A minibinder against a DUF4442 domain-containing protein

The starting design is a 78-residue minibinder that lies along an exposed strand of its target, a DUF4442 domain-containing protein from Verrucomicrobiaceae. Nothing here is measured in a laboratory: both the structures and the effects of mutations are computed.

Target sequence: MDITALPFNQFIGVERATEEGRTLALPEGARYTNHLGTVHASALMSLAEASSGDALIRALGDLPIPIVPVVRRFECKFRKPARGRLTSSASLSYQVCSHLRQSIAAKGRATAEIAVDIHDEADTHVLSAVVEWFIAKH

Starting design: RRDAIVIIIRAWKDDDGDQNVRMEAHDADDDAPDEFSLFSLAARPFGDPEKFAYYLYLLLNELLYRKSGTIRIVFYRR

In silico complex, binder last:
């Protein structure tokens, strides 16, 4: 599954990041900004959620059973005003990925908290988030 | 009575002066929601993610302007 192909993320304009160590991006655009040129909170939050979903999909990989992942909690901190192109960072360690797959296989469910950081075009750390996903067998 | 999904949005400034937002989804009967993401789930009653994204944009802008507050949104599934 490609997270950027989901209709909501296409509407928002989520892209894959090209920057080293980054996950996803939002391009510079007037549709994300107010008249002061700062990026609106909802665009930042949408990028953070999508980034956590991308990390989760990679961690789950190919599973032999159908699953339903949902966000149960999204918490974020707006650190600095954001301007221009945004990039995100979200990943899970190999060990965490293995434990998620094992828990789903053994119990039919799992939870994961995924940390996301967002930087703006000046490489300022503008947002940090923690996204809690719940995964259950369909 | 009906199955419902409740989204609670809270905003506050912490001791460092940073703006925080927390969004939580609750199922009325503890069942997991059908949707893949919180924003997509919250858009189900509108039937249009673009309308929900715009509405969320307006609500969050107003909430962050006030610096703190809580919004509770209830969506009925049937």
């Amino acid at each position: 599954m490609d997270i950027t192909a989901l209709p909501f993320n296409q509407f928002i304009g989520v892209e894959r990041a090209t920057e080293e160590g980054r996950t996803l991006a939002l391009p510079e655009g007037a549709r994300y900004t107010n008249h002061l040129g700062t990026v609106h909170a909802s665009a930042l939050m949408s990028l953070a959620e999508a980034s956590s979903g991308d990390a989760l999909i990679r961690a789950l990989g190919d599973l032999p059973i159908p699953i339903v992942p949902v966000v149960r909690r999204f918490e974020c901190k707006f650190r600095k005003p954001a301007r221009g192109r945004l990039t995100s960072s979200a990943s899970l360690s190999y060990q965490v990925c293995s434990h998620l797959r094992q828990s789903i296989a053994a119990k039919g469910r799992a939870t994961a908290e995924i940390a996301v950081d967002i930087h703006d075009e000046a490489d300022t750390h503008v947002l940090s988030a923690v996204v809690e996903w719940f995964i259950a067998k369909h | 009575r009906r199955d419902a999904i409740v989204i609670i949005i809270r905003a506050w400034k912490d001791d460092d002066g940073d703006q925080n937002v927390r969004m939580e989804a609750h199922d009325a009967d503890d069942d997991a929601p059908d949707e893949f993401s919180l924003f997509s789930l919250a858009a189900r009653p509108f039937g249009d993610p673009e309308k929900f994204a715009y509405y969320l944009y307006l609500l969050l802008n107003e909430l962050l302007y006030r610096k703190s507050g809580t919004i509770r949104i209830v969506f009925y599934r049937r």

The binder's second strand pairs with the target, backbone to backbone, joining Gln19, Val21, Met23 and Ala25 to target Phe78, Cys76, Phe74 and Arg72, respectively. Two binder helices rest against target Phe8, Phe11, Ser42 and Met45, while binder Ser37 and the backbone of Leu38 hydrogen-bond to target Glu49. Each variant is made from, and compared with, the best design so far, called the incumbent.

The first variant combines Asp14Leu, Arg22Lys and Phe36Leu. The binder's strand residues Asp14 and Arg22 form salt bridges with target Lys77 and Glu75, and its loop residue Phe36 lies against target Ile3, Leu6, Pro69 and Trp133. The variant shows poorer predicted binding. It has no reliable placement on the target; losing the charge opposite Lys77 may contribute, but the mutations cannot be separated.

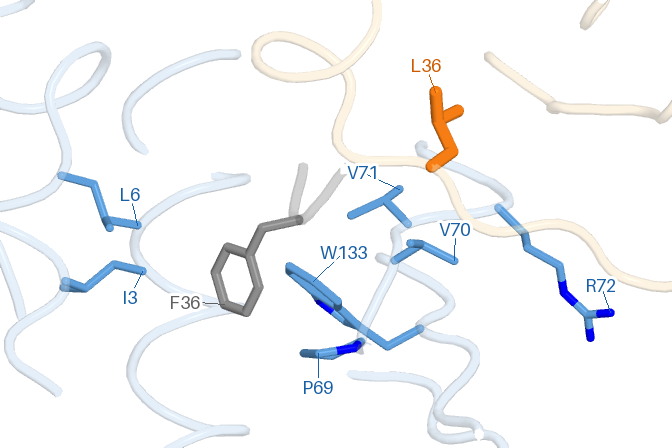
Phe36Leu overlaid on the incumbent's pose near target Ile3, Leu6, Pro69 and Trp133, with the old side chain gray, the new one orange and target residues blue. In every panel, a dashed line is a polar contact in that particular model; the description keeps to bonds found in a majority of the models.

Asp18Val, Val21Tyr and Phe36Tyr alter the same loop position and two second-strand residues: Asp18 touches target Lys77, and Val21 sits against target Met45 and Phe78. This variant is expected to bind less avidly than the incumbent. Its position is uncertain, though tyrosine may be too bulky for the space that valine fills beside the paired strands.

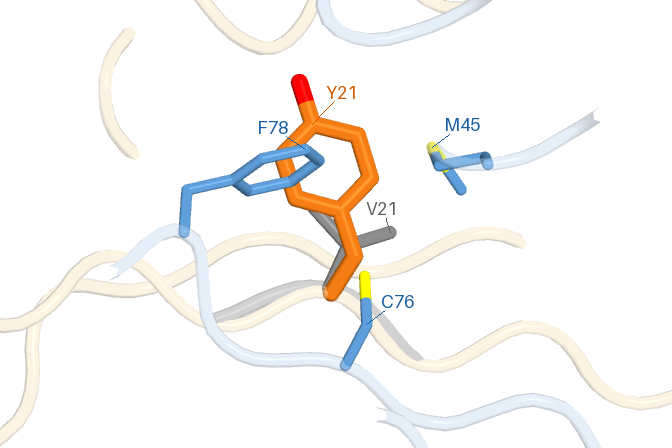
Val21Tyr with target Met45, Cys76 and Phe78.

Gln19Asn shortens the strand residue paired with target Phe78, while Ala53Tyr enlarges a second-helix residue touching target Phe8 and Phe11. The predicted effect is improved engagement, and this variant becomes the incumbent. Asn19 keeps the backbone bond. Tyr53 reaches target Phe11, Ile12 and Ser42 and hydrogen-bonds to the serine, which binder Leu56 now also touches. A ring tipped with a hydroxyl plausibly suits this partly polar patch, although neither mutation is tested alone.

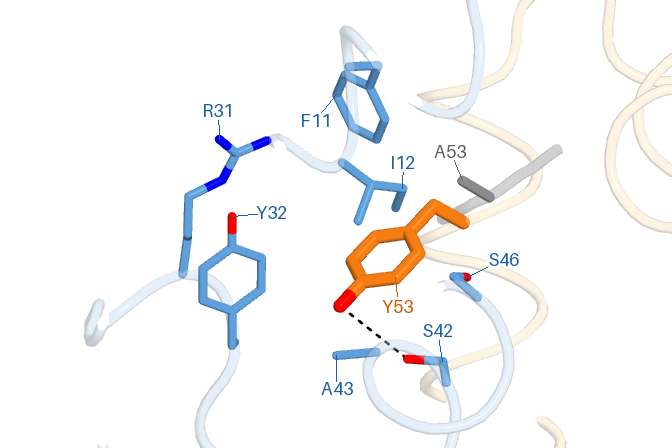
Ala53Tyr among target Phe11, Ile12, Ser42 and Ala43.

Arg22Gln, Pro33Val and Leu60Glu come next. Arg22 lies across target Arg73 and Glu75, loop residue Pro33 grazes target Val70, and Leu60 in the second helix meets target His40, Ala41, Ser42 and Met45. As I read the prediction, the combination is a loss for binding. No dependable arrangement emerges, and both removing a salt bridge and pressing a carboxylate against methionine could be costly.

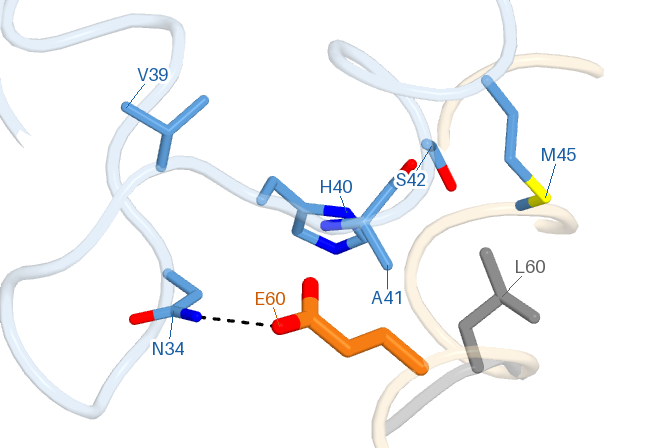
Leu60Glu near target His40, Ala41, Ser42 and Met45.

Arg22Val replaces the partner of target Glu75, and Leu56Tyr changes the second-helix residue beside target Ser42. Introduced together, they are a predicted setback for binding. The complex is too uncertain to read, so the missing charge and crowding by tyrosine both remain possible causes.

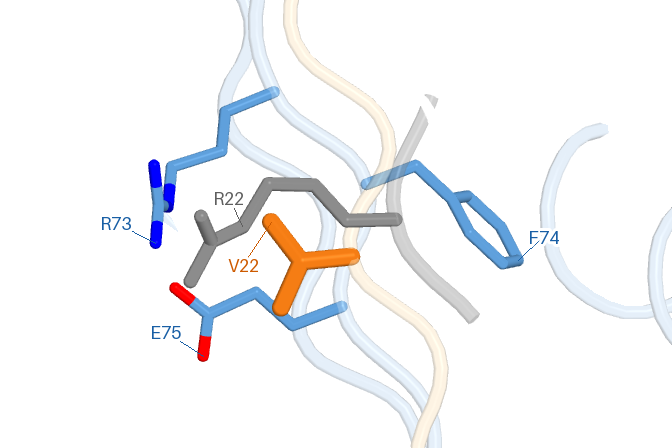
Arg22Val opposite target Arg73, Phe74 and Glu75.

Met23Gln and Tyr57His change a strand residue resting on target Met45 and a second-helix residue held against target His40 by packing and a hydrogen bond involving the backbone. With these mutations, the complex is predicted to form far less readily. New contacts cannot be assigned, but a polar amide probably fits poorly where two methionines met.

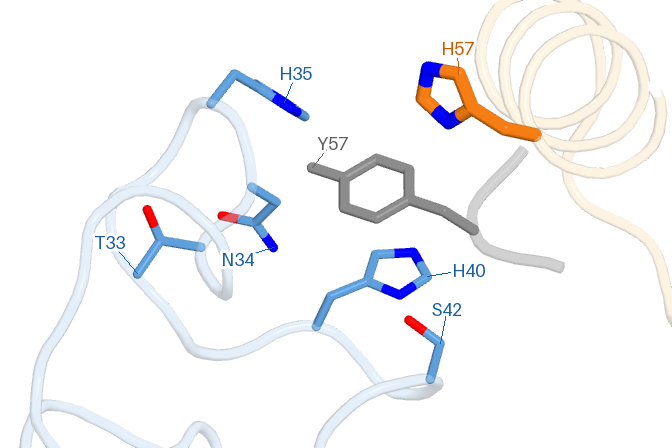
Tyr57His overlaid on the incumbent's pose near target Asn34, His40 and Ser42.

Asp16Glu, on its own, lengthens a loop residue that has no consistent contact with the target. The variant shows better predicted binding and is carried forward. Glu16 forms a salt bridge with target Lys77, as binder Asp18 now does too, although binder Tyr57 loses its hydrogen bond to target His40. The extra methylene probably brings the carboxylate within reach of the lysine.

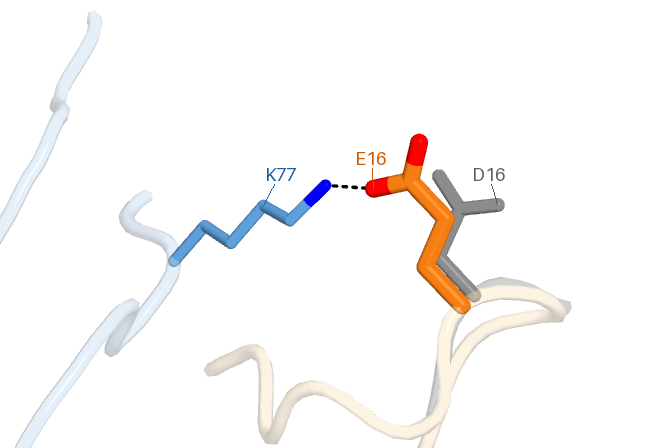
Asp16Glu with target Lys77.

Asn19Gln, Met23Phe and Ser37Ala affect, in turn, the backbone partner of target Phe78, the residue on target Met45 and the loop serine bonded to target Glu49. The variant is expected to bind less avidly than the incumbent. The strand pairing survives, Phe23 contacts target Met45 and Phe74, and Ala37 touches target Val70. However, the serine's hydrogen bond is gone, binder Val21 leaves target Met45, and binder Asp18 loses its salt bridge. The added packing may not repay these losses.

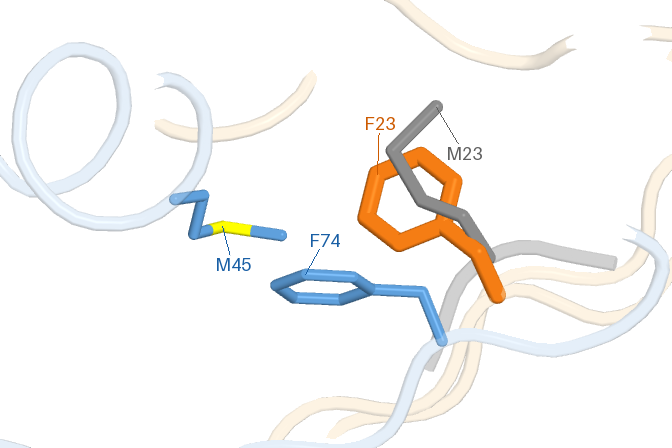
Met23Phe beside target Met45 and Phe74.

Trp12Thr, Met23Gln and Glu50Phe span the first strand, second strand and second helix, where the original residues touch target Glu75, Met45 and Phe11, respectively. The predicted effect is greatly reduced engagement, with no trustworthy bound structure. Both variants containing Gln23 thus fare very badly, which suggests, without isolating the cause, that this position needs a nonpolar side chain.

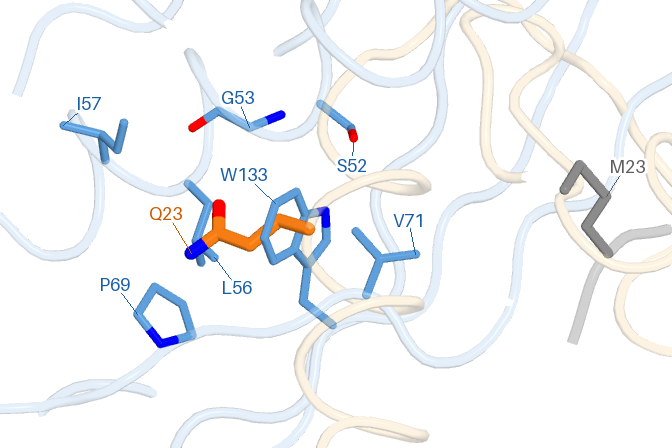
Met23Gln overlaid on the incumbent's pose, with target Pro69, Val71 and Trp133 among the residues drawn.

Leu56Phe alone puts an aromatic ring at the helix position touching target Ser42. I read the computed result as a loss for binding. Phe56 keeps that contact and adds target Met45, and binder Leu60 regains a contact with target His40, so the contacts do not explain the decline. Taken with the earlier tyrosine variant, it suggests that a rigid ring fits here less comfortably than leucine.

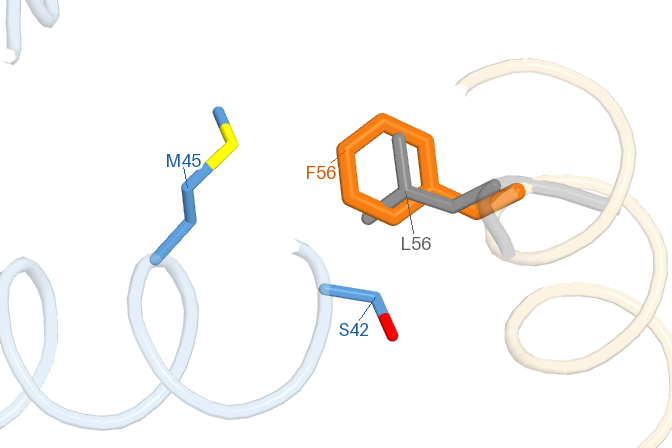
Leu56Phe with target Ser42 and Met45.

Arg22Asp reverses the charge facing target Glu75. It comes with Glu35His, in a loop that brushes target Pro69 and Val70, and Phe52Met, at a second-helix contact with target Phe8. Introduced into this binder, the three are a large predicted setback. The binder cannot be placed with confidence, and repulsion between Asp22 and target Glu75 is a plausible contributor.

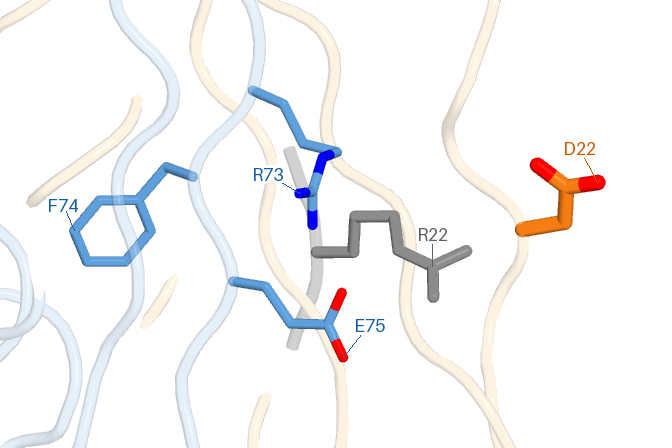
Arg22Asp overlaid on the incumbent's pose opposite target Arg73, Phe74 and Glu75.

Another variant joins Ile7Val, Phe36Pro and Ser40Gln. Ile7 in the first strand has no regular target partner, Phe36 covers the nonpolar patch around target Pro69 and Trp133, and Ser40 in the first helix only skims target Phe8. With these mutations, the complex is predicted to form more readily, and all three enter the incumbent. Pro36 gives up the patch but makes a backbone hydrogen bond with target Val71. Gln40 lies against target Pro7 and Phe8 and bonds to the latter's backbone, while Val7 stays out of contact. Binder Tyr53 also trades a hydrogen bond to target Ser42 for one to target His40. Proline may stiffen the loop and glutamine may supply reach that serine lacks, but their shares are unknown.

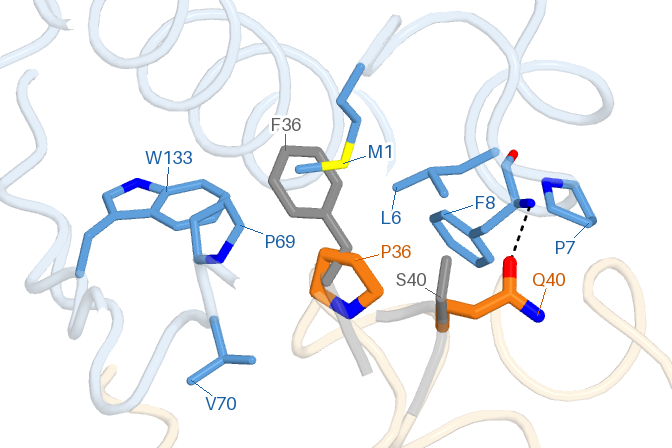
Phe36Pro and Ser40Gln near target Pro7, Phe8, Pro69 and Trp133.

Asp30Glu extends another loop aspartate that lacks a lasting target contact. The variant shows poorer predicted binding. Glu30 finds no partner either, while binder Tyr53 shifts from target His40 back toward target Ser42 and Phe8. The contacts offer no direct explanation, but lengthening an acidic side chain is evidently not useful everywhere.

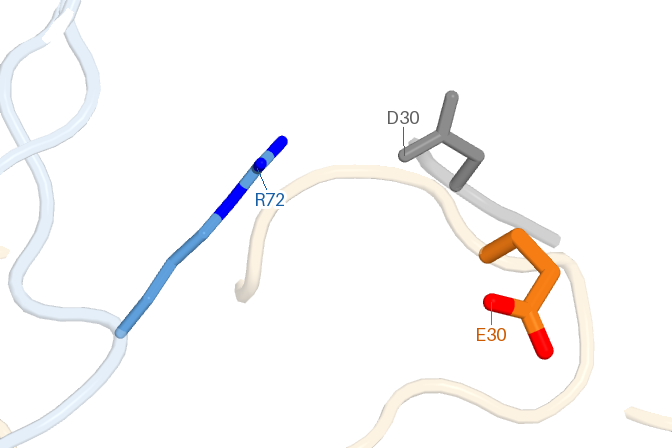
Asp30Glu with target Arg72.

Trp12His, Asn20Glu and Gln40Ile replace strand residues touching target Glu75 and Lys77, along with the glutamine bonded to target Phe8. This variant is expected to bind far less avidly than the incumbent. Its placement is unresolved. Isoleucine cannot make the glutamine's side-chain hydrogen bond, which may matter, though either strand mutation could also be responsible.

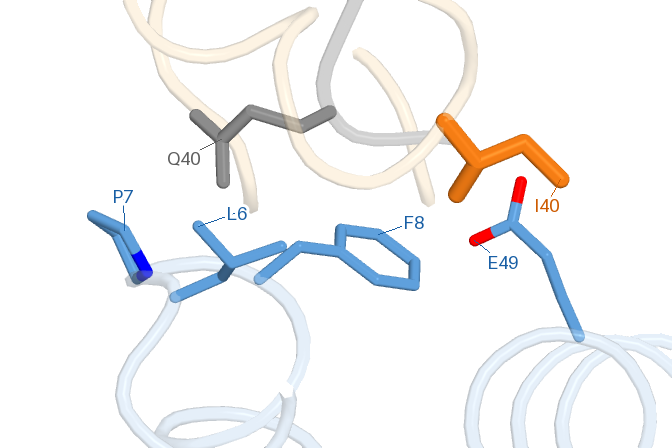
Gln40Ile overlaid on the incumbent's pose near target Leu6, Pro7, Phe8 and Glu49.

Arg22Leu and Leu56Ile change the arginine paired with target Glu75 and the leucine now resting on target Ser42 and Met45. The predicted effect is sharply reduced engagement. Leu22 still lies across target Arg73 and Glu75 but cannot form a salt bridge, and Ile56 hardly reaches target Ser42. Binder Glu24 gains a bridge to target Arg73, while binder Asp18 loses its own to target Lys77. Lost charge pairing and looser helix packing probably outweigh any relief from separating two arginines.

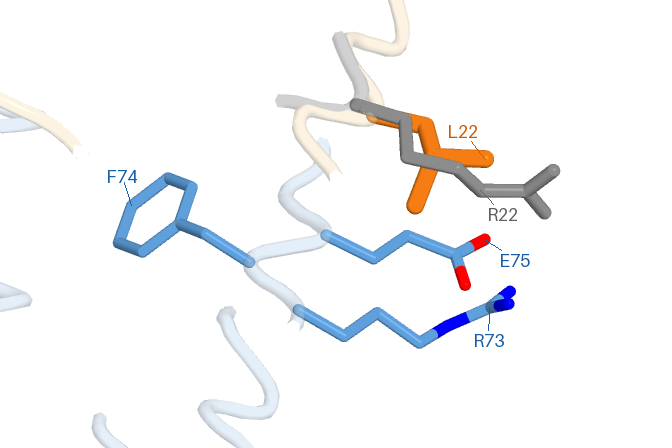
Arg22Leu opposite target Arg73, Phe74 and Glu75.

Ala25Ser and Glu50Gln modify the backbone partner of target Arg72 and the helix residue touching target Phe11. On my reading, the pair is a predicted loss for binding. Both contacts persist, leaving no local explanation, although binder Tyr53 again parts from target His40.

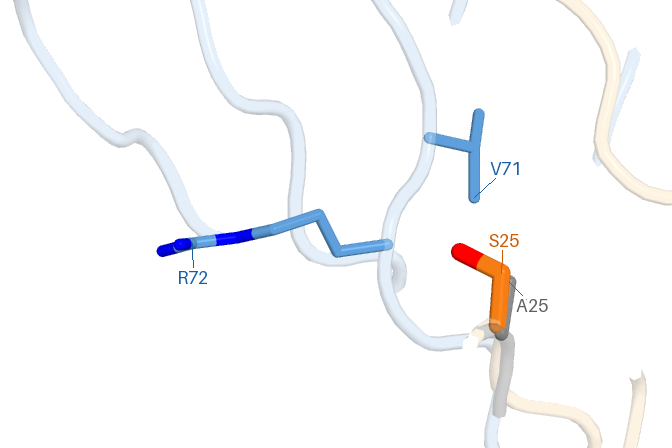
Ala25Ser beside target Val71 and Arg72.

The best design overall carries Ile7Val, Asp16Glu, Gln19Asn, Phe36Pro, Ser40Gln and Ala53Tyr. Its interface is modelled with confidence, and its predicted binding is far better than that of the starting design.

Final design: RRDAIVVIIRAWKDDEGDNNVRMEAHDADDDAPDEPSLFQLAARPFGDPEKFYYYLYLLLNELLYRKSGTIRIVFYRR

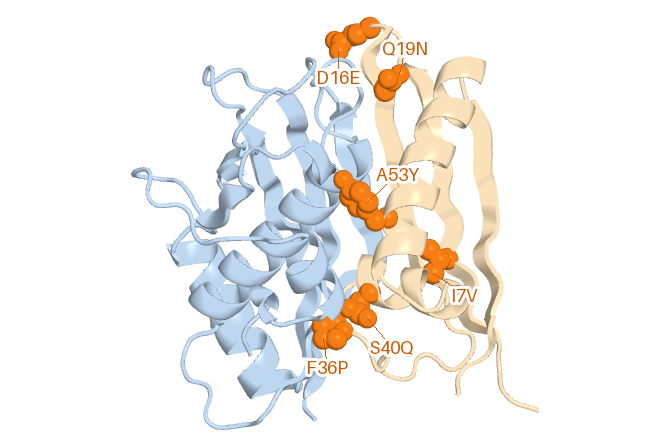
The final complex, with the target pale blue, the binder pale orange and side chains that differ from the start as orange spheres.

The predictions favor a binder that pairs its backbone with the target's strand through positions 19, 21, 23 and 25, with a further backbone bond from Pro36. Around this pairing they favor complementary charges: acidic residues at binder positions 14, 16 and 18 for target Lys77, with glutamate's reach at 16, and arginine at 22 for target Glu75. Every variant replacing that arginine fares worse, though always alongside other mutations.

Around target Met45, the preferred binder residues are nonpolar: Val21, Met23, Phe39, Leu56 and Leu60. Nearby, the best design uses side chains that both pack and hydrogen-bond, with Tyr53 between target Phe11, His40 and Ser42 and Gln40 at target Pro7 and Phe8, and it keeps Ser37 bonded to target Glu49. The predictions disfavor phenylalanine at binder position 56, glutamate at 30 and, less certainly because the mutations come in groups, aromatic rings at 21 or 23 and polar or charged residues at 23 or 60. They appear to reward side chains of the right length and chemistry more than added contact alone.